# Reading a minibinder's interface with a bacterial phosphoribosyltransferase

Target, a bacterial phosphoribosyltransferase: MTEIFQHGDFISHAGLPLKWKLECDAITDDGWKCLAKMIMDYQTKPFYEAVGIPRGGLKLAEALNEYASGDPSDFTLICDDVFTTGTSMKEYIEENYPNWLMGMGYRWVVFARQPSTQYPYFTRALFTMPKLPEVRYD

Starting binder, 68 residues: ELSNEEFADIFLSGVINPEAKKQAKDKMLEVLNEKMAAPGLSDEEKTKIALEAIEAGFLVILDYYYNN

Modelled complex:
Amino acid sequence: MTEIFQHGDFISHAGLPLKWKLECDAITDDGWKCLAKMIMDYQTKPFYEAVGIPRGGLKLAEALNEYASGDPSDFTLICDDVFTTGTSMKEYIEENYPNWLMGMGYRWVVFARQPSTQYPYFTRALFTMPKLPEVRYD
Amino acid sequence: ELSNEEFADIFLSGVINPEAKKQAKDKMLEVLNEKMAAPGLSDEEKTKIALEAIEAGFLVILDYYYNN
Repeated sequence: MTEIFQHGDFISHAGLPLKWKLECDAITDDGWKCLAKMIMDYQTKPFYEAVGIPRGGLKLAEALNEYASGDPSDFTLICDDVFTTGTSMKEYIEENYPNWLMGMGYRWVVFARQPSTQYPYFTRALFTMPKLPEVRYD
Repeated sequence: ELSNEEFADIFLSGVINPEAKKQAKDKMLEVLNEKMAAPGLSDEEKTKIALEAIEAGFLVILDYYYNN
């Protein structure tokens, strides 16, 4: 059993039994810096600032902001640790950036539990979780 | 059902650095090929092995970017 990829008996917030979970709080600060460097292999266009969806996205945003341009003409980068349904990303952008057109902002997660790049999410992921035999949130 | 190689390829599909991907995939397959070969594995046992492989690959990626 790993600190990040935990096997065991868990209950989802919806009350469903789970046999594993992602514990991204176990990722070290050096781990977040490595993940940010990895995103920068893809992110060839500058971004103004990285903004993390609370609370899971905050450490990744901190690491990404070492690369921020600070130029207000560049898009904002929105990030989180895990993409499940995409509701958190969509609602955060609607609430905090109501004037954005569809697909504005660079959007990143570390782990995607389902495909994330398609309309309406437009979210890139470093790792795609393969299907495991246990409970899904999808 | 996914083969061990297909499983690793899905997890690492977002890794564009070819050396990092190769090192992580090699490590994942080492774990999967060794442990998934056991007869009579339950779904719970397969999940444990799958998570072990994922962690091994993930840590290889982090180590690569830490050192490069």

The binder's first and third helices and a loop cover a largely hydrophobic site. It includes the target's N-terminal segment around Phe5 and His7, a helical face from Asp30 to Tyr42, and a loop from Phe127 to Glu134.

Nothing here has been made or tested: all structures and binding effects are computed. Every mutation is in the binder. Each design is built on and compared with the reference, the best design so far, and replaces it only if predicted affinity rises.

## Design 1

What follows from changing phenylalanine 58 to aspartate and tyrosine 66 to leucine?

Prediction: Affinity falls sharply, and no reliable bound pose emerges. In the reference, Phe58 sits among target Ile4, Phe5, Ile27, Leu35, Phe111 and Phe127, while Tyr66 rests on target Asp30 and Cys34. Burying a charge in that hydrophobic pocket is the likely problem, though the mutations are not separated.

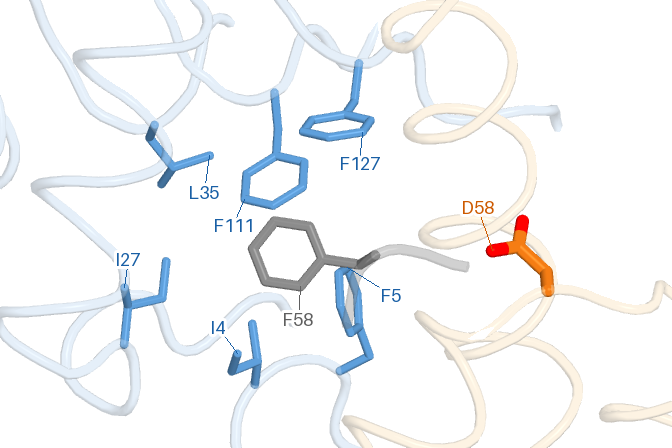
Phenylalanine 58 to aspartate, overlaid on the reference pose near target Phe5, Leu35 and Phe127, with the old side chain gray, the new orange and target residues blue. Here and below, any dashes link polar atoms that lie close in one sampled model; the text goes by what most predictions agree on, which may be fewer bonds.

## Design 2

How does glutamate 55 to aspartate fare?

Prediction: Affinity rises. Glu55 lies against target Thr2 and Phe5. Asp55 keeps both contacts, adds Met1 and hydrogen-bonds to Thr2's side chain and backbone. The shorter side chain apparently positions the same charge better. This design becomes the reference.

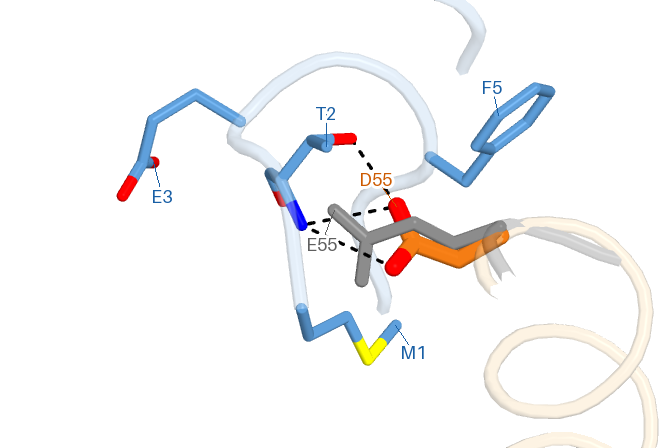
Glutamate 55 to aspartate, with target Met1, Thr2, Glu3 and Phe5.

## Design 3

What does threonine 47 to leucine do?

Prediction: Affinity is essentially unchanged. Leucine retains target His7 and Leu132 and reaches Lys19, Trp20, Pro133 and Val135, but gives up threonine's hydrogen bond to the Glu134 backbone. Extra packing may simply offset that loss.

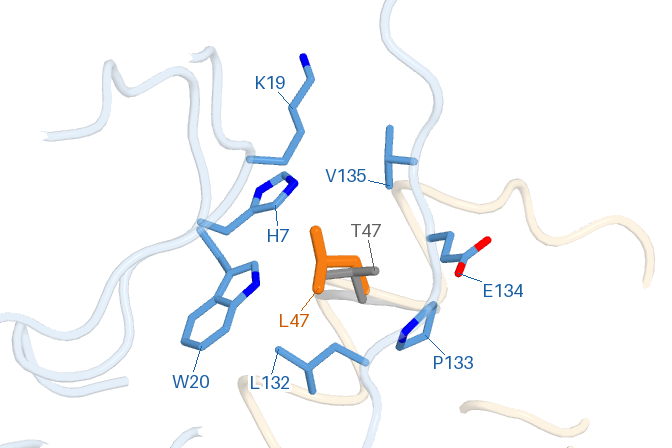
Threonine 47 to leucine, with target His7, Trp20, Leu132 and Glu134.

## Design 4

And glutamate 52 to methionine?

Prediction: There is little change in affinity. Either side chain touches only target Met1, and making this peripheral contact hydrophobic brings no evident benefit.

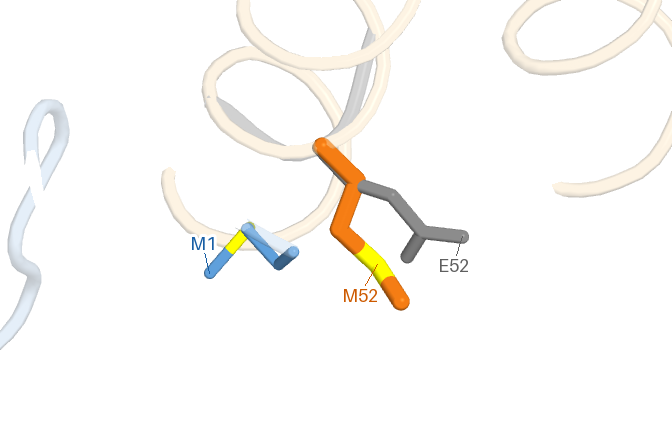
Glutamate 52 to methionine, beside target Met1.

## Design 5

What happens with glutamate 52 to glutamine plus aspartate 55 to glycine?

Prediction: Affinity falls. Gln52 lets go of target Met1, while Gly55 loses the hydrogen bonds to Thr2 and only grazes Phe5. Glycine, which also tends to destabilize helices, is the likelier cause, although it is not tried alone.

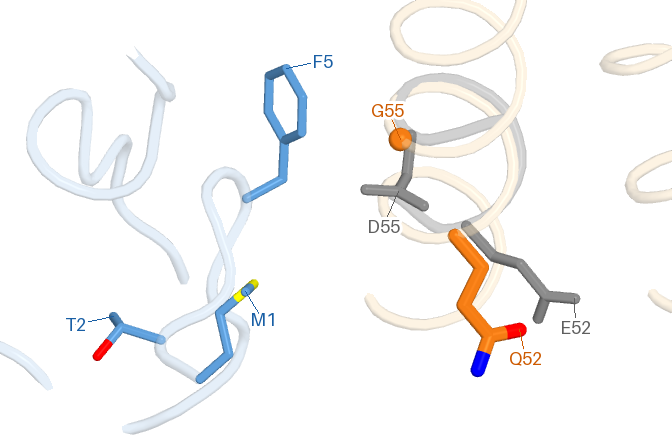
Glutamate 52 to glutamine and aspartate 55 to glycine, with target Met1, Thr2 and Phe5.

## Design 6

What is the effect of glutamate 52 to alanine?

Prediction: Affinity holds steady. The contact with target Met1 nearly vanishes, suggesting that it contributes little and strengthening the case against Gly55 in the previous design.

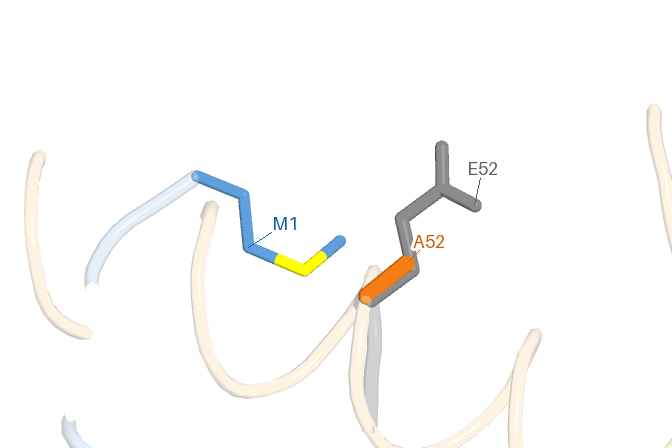
Glutamate 52 to alanine, beside target Met1.

## Design 7

How does the model respond to asparagine 33 to glutamate?

Prediction: Affinity stays about level. This position in the binder's second helix makes no lasting target contact with either side chain, so the added charge has no partner across the interface.

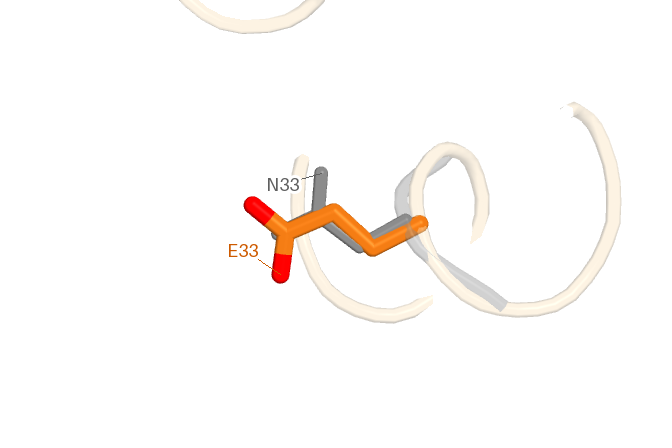
Asparagine 33 to glutamate, with no target residue near enough to draw.

## Design 8

What comes of leucine 12 to serine?

Prediction: Affinity falls steeply. Leu12 only brushes target Phe127, too little to explain the loss directly. With serine, however, the pose shifts: binder Phe7 and Phe11 leave target Pro130, and binder Ile10 leaves Thr128. Leucine may help hold the first helix in place.

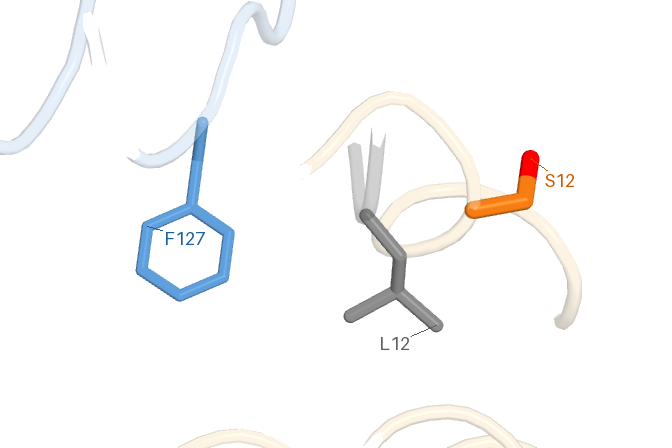
Leucine 12 to serine, near target Phe127.

## Design 9

What about glutamate 44 to valine with tyrosine 65 to phenylalanine?

Prediction: The pair leaves affinity much as it was. Val44 removes a negative charge near target Glu134 but loses contact with His7. Phe65 still lies against target Cys34, Lys37, Met38 and Asp41, without tyrosine's hydrogen bond to Asp41. The hydroxyl seems dispensable, unless the two effects cancel.

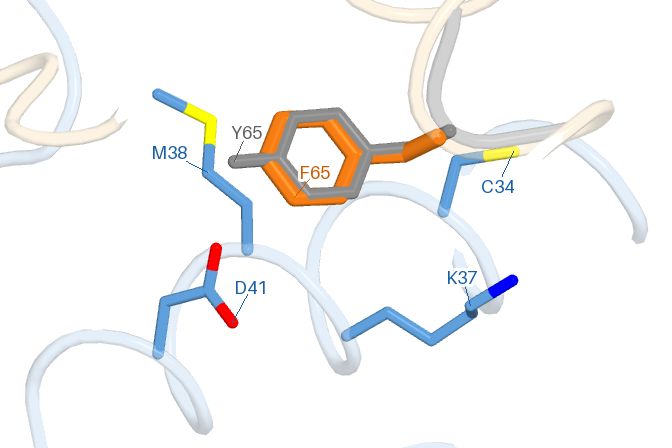
Tyrosine 65 to phenylalanine, with target Cys34, Lys37, Met38 and Asp41.

## Design 10

How do phenylalanine 11 to methionine and isoleucine 16 to methionine fare together?

Prediction: Affinity falls. Met11 keeps target Phe127 and Pro130 but loses Phe111, Met129 and a backbone hydrogen bond with Thr128. Met16 preserves isoleucine's contacts with target Asp41 and Tyr42. This points to the loss of the broad, rigid ring at 11, without proving it.

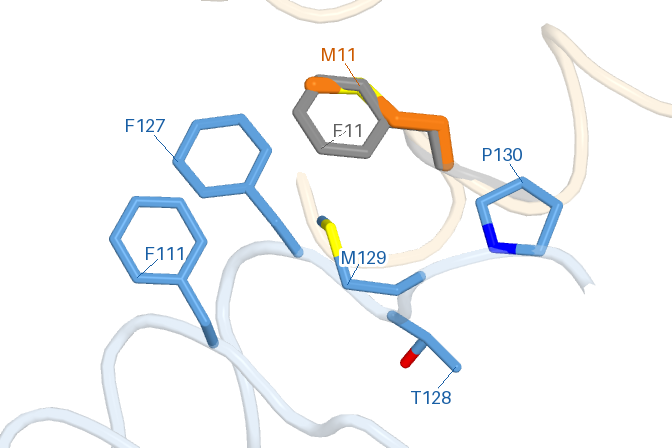
Phenylalanine 11 to methionine, with target Phe111 and Phe127 through Pro130.

## Design 11

What does leucine 51 to phenylalanine bring?

Prediction: It brings a fall in affinity. The ring keeps leucine's contacts with target His7, Trp20 and Leu132 and adds Phe5, so contacts alone do not explain the result. It may be too bulky or rigid for the space.

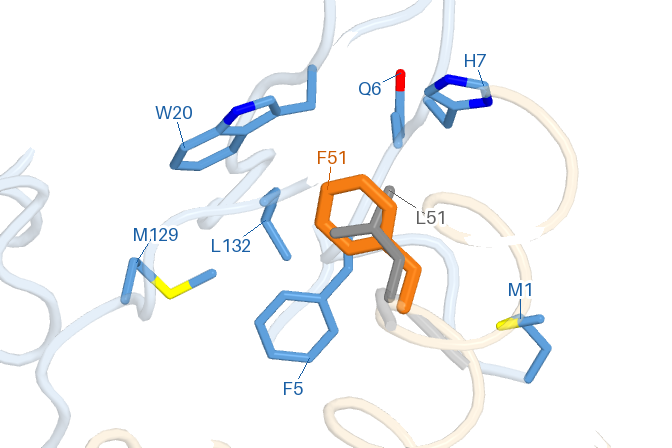
Leucine 51 to phenylalanine, with target Phe5, His7, Trp20 and Leu132.

## Design 12

What follows from glutamate 44 to aspartate?

Prediction: Affinity barely moves. Asp44 leaves the like charge of target Glu134, hydrogen-bonds to His7 and forms a salt bridge with Lys19. Meanwhile, binder Thr47 loses its hydrogen bond to the Glu134 backbone, possibly cancelling the gain.

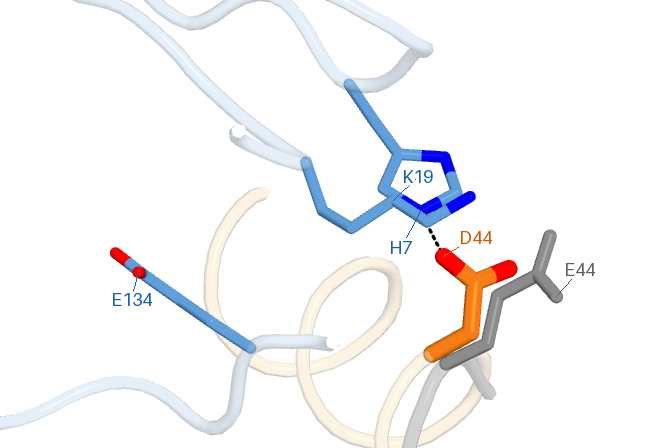
Glutamate 44 to aspartate, with target His7, Lys19 and Glu134.

## Design 13

How does leucine 51 to alanine compare?

Prediction: A large fall in affinity results. Alanine cannot reach target His7, Trp20 or Leu132 and scarcely meets Phe5, probably leaving a cavity. Binder Lys48 also loses target His7. Together with the phenylalanine result, this suggests that position 51 needs a medium-sized hydrophobic side chain.

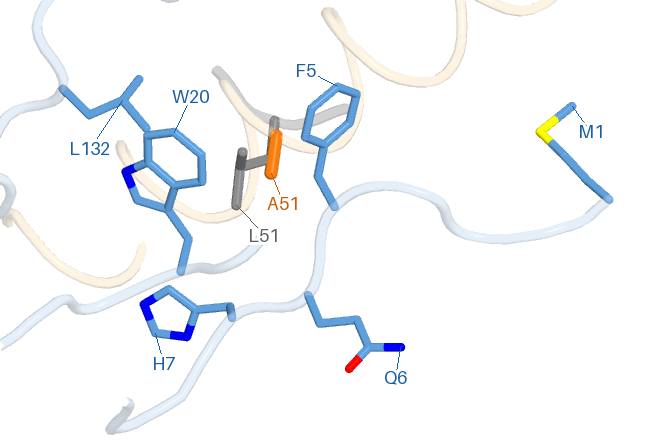
Leucine 51 to alanine, with target Phe5, His7, Trp20 and Leu132.

## Design 14

What happens with leucine 12 to lysine and aspartate 55 to serine?

Prediction: Affinity falls far below the reference. Ser55 loses the hydrogen bonds to target Thr2, and Lys12 has no stable target contact. As with Ser12, binder Phe7 leaves target Pro130 and binder Ile10 leaves Thr128. Both mutations may contribute.

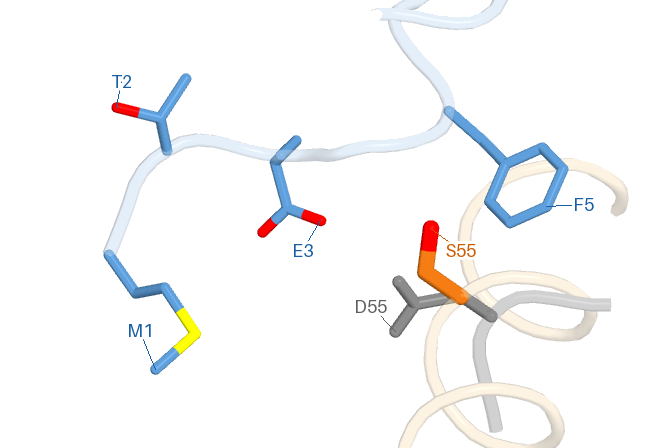
Aspartate 55 to serine, with target Met1, Thr2, Glu3 and Phe5.

## Design 15

What do isoleucine 54 to serine and tyrosine 66 to histidine do?

Prediction: Affinity rises. Ser54 still touches target Phe5. His66 gives up tyrosine's contact with target Cys34 but hydrogen-bonds to Asp30, a natural partner for its polar ring. Elsewhere, binder Phe11 reaches target Phe5, and binder Asp55 bonds to the target's Ile4 backbone. Neither mutation can be credited alone, and both enter the new reference.

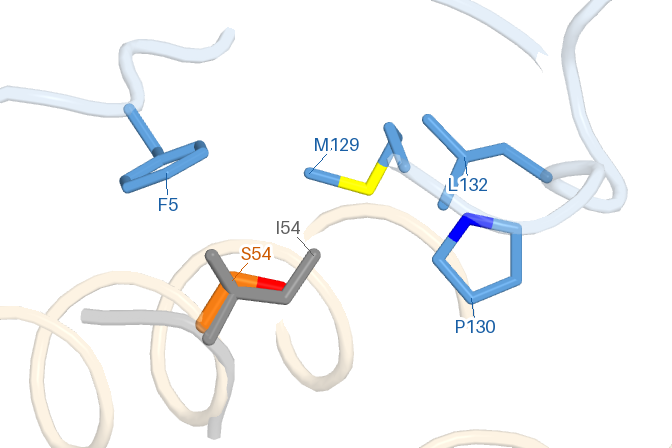
Isoleucine 54 to serine, with target Phe5, Met129, Pro130 and Leu132.

## Design 16

What is the result of aspartate 43 to glutamine with isoleucine 61 to methionine?

Prediction: Affinity remains about the same. Gln43 stays against target Pro133 and adds a hydrogen bond to its backbone, to no clear advantage. Met61 covers target Met38 and Phe127 as isoleucine does, so either hydrophobic shape seems to serve.

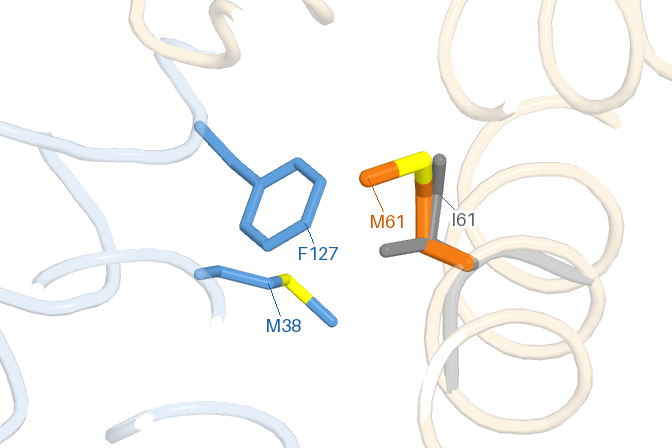
Isoleucine 61 to methionine, with target Met38 and Phe127.

## Design 17

How do leucine 51 to methionine and phenylalanine 58 to leucine fare?

Prediction: No clear change in affinity appears. Flexible Met51 keeps target Phe5, His7 and Trp20 and adds Met129 and Leu132. Leu58 loses target Ile27 and Leu35 but, unlike aspartate, keeps the pocket hydrophobic. A gain at one position could mask a loss at the other.

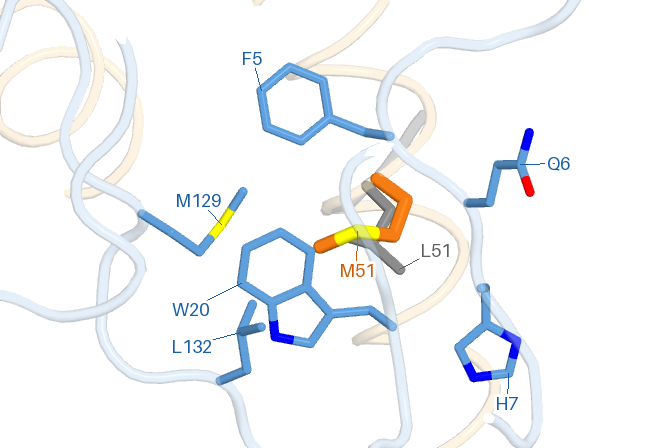
Leucine 51 to methionine, with target Phe5, His7, Trp20, Met129 and Leu132.

## The resulting binder

Design 15 is the best overall, carrying glutamate 55 to aspartate, isoleucine 54 to serine and tyrosine 66 to histidine. Its predicted affinity is far above the starting binder's, and its interface is modelled with confidence.

Final sequence: ELSNEEFADIFLSGVINPEAKKQAKDKMLEVLNEKMAAPGLSDEEKTKIALEASDAGFLVILDYYHNN

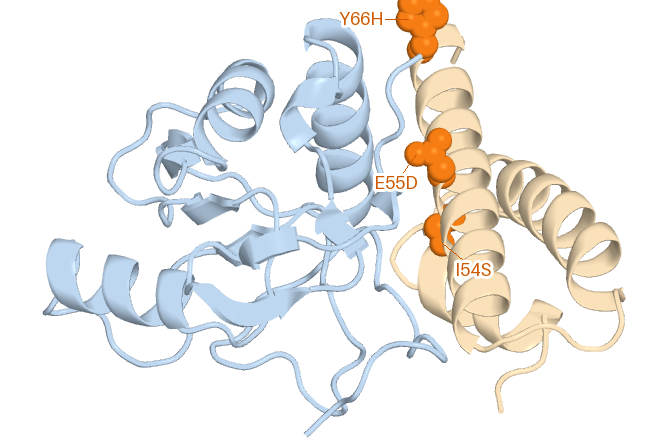
The whole final complex, with the target pale blue, the binder pale orange and side chains that differ from the start as orange spheres.

## What this target wants

The predictions favor a hydrophobic center. Binder Phe58 fills the pocket around target Phe5, Leu35 and Phe127, while binder Phe11 covers the loop from Phe127 to Pro130. Position 51, against target His7 and Trp20, suits leucine or possibly methionine. Leu12 appears to support the pose despite its modest contact. Binder position 61 accepts isoleucine or methionine against target Met38, and position 65 accepts tyrosine or phenylalanine alongside it.

At the edges, the predictions favor well-placed hydrogen bonds. Binder Asp55 engages the target's N-terminal backbone, finally at Ile4 and Phe5, and binder His66, introduced together with Ser54, meets target Asp30. The substitutions tried at binder positions 33, 43, 44, 47 and 52 offer no clear gain, even when they add contacts.

The computed results argue against alanine or phenylalanine at binder position 51 and polar residues at 12. On the less certain evidence of paired mutations, they also discourage a charge at 58, methionine at 11, and glycine or serine at 55.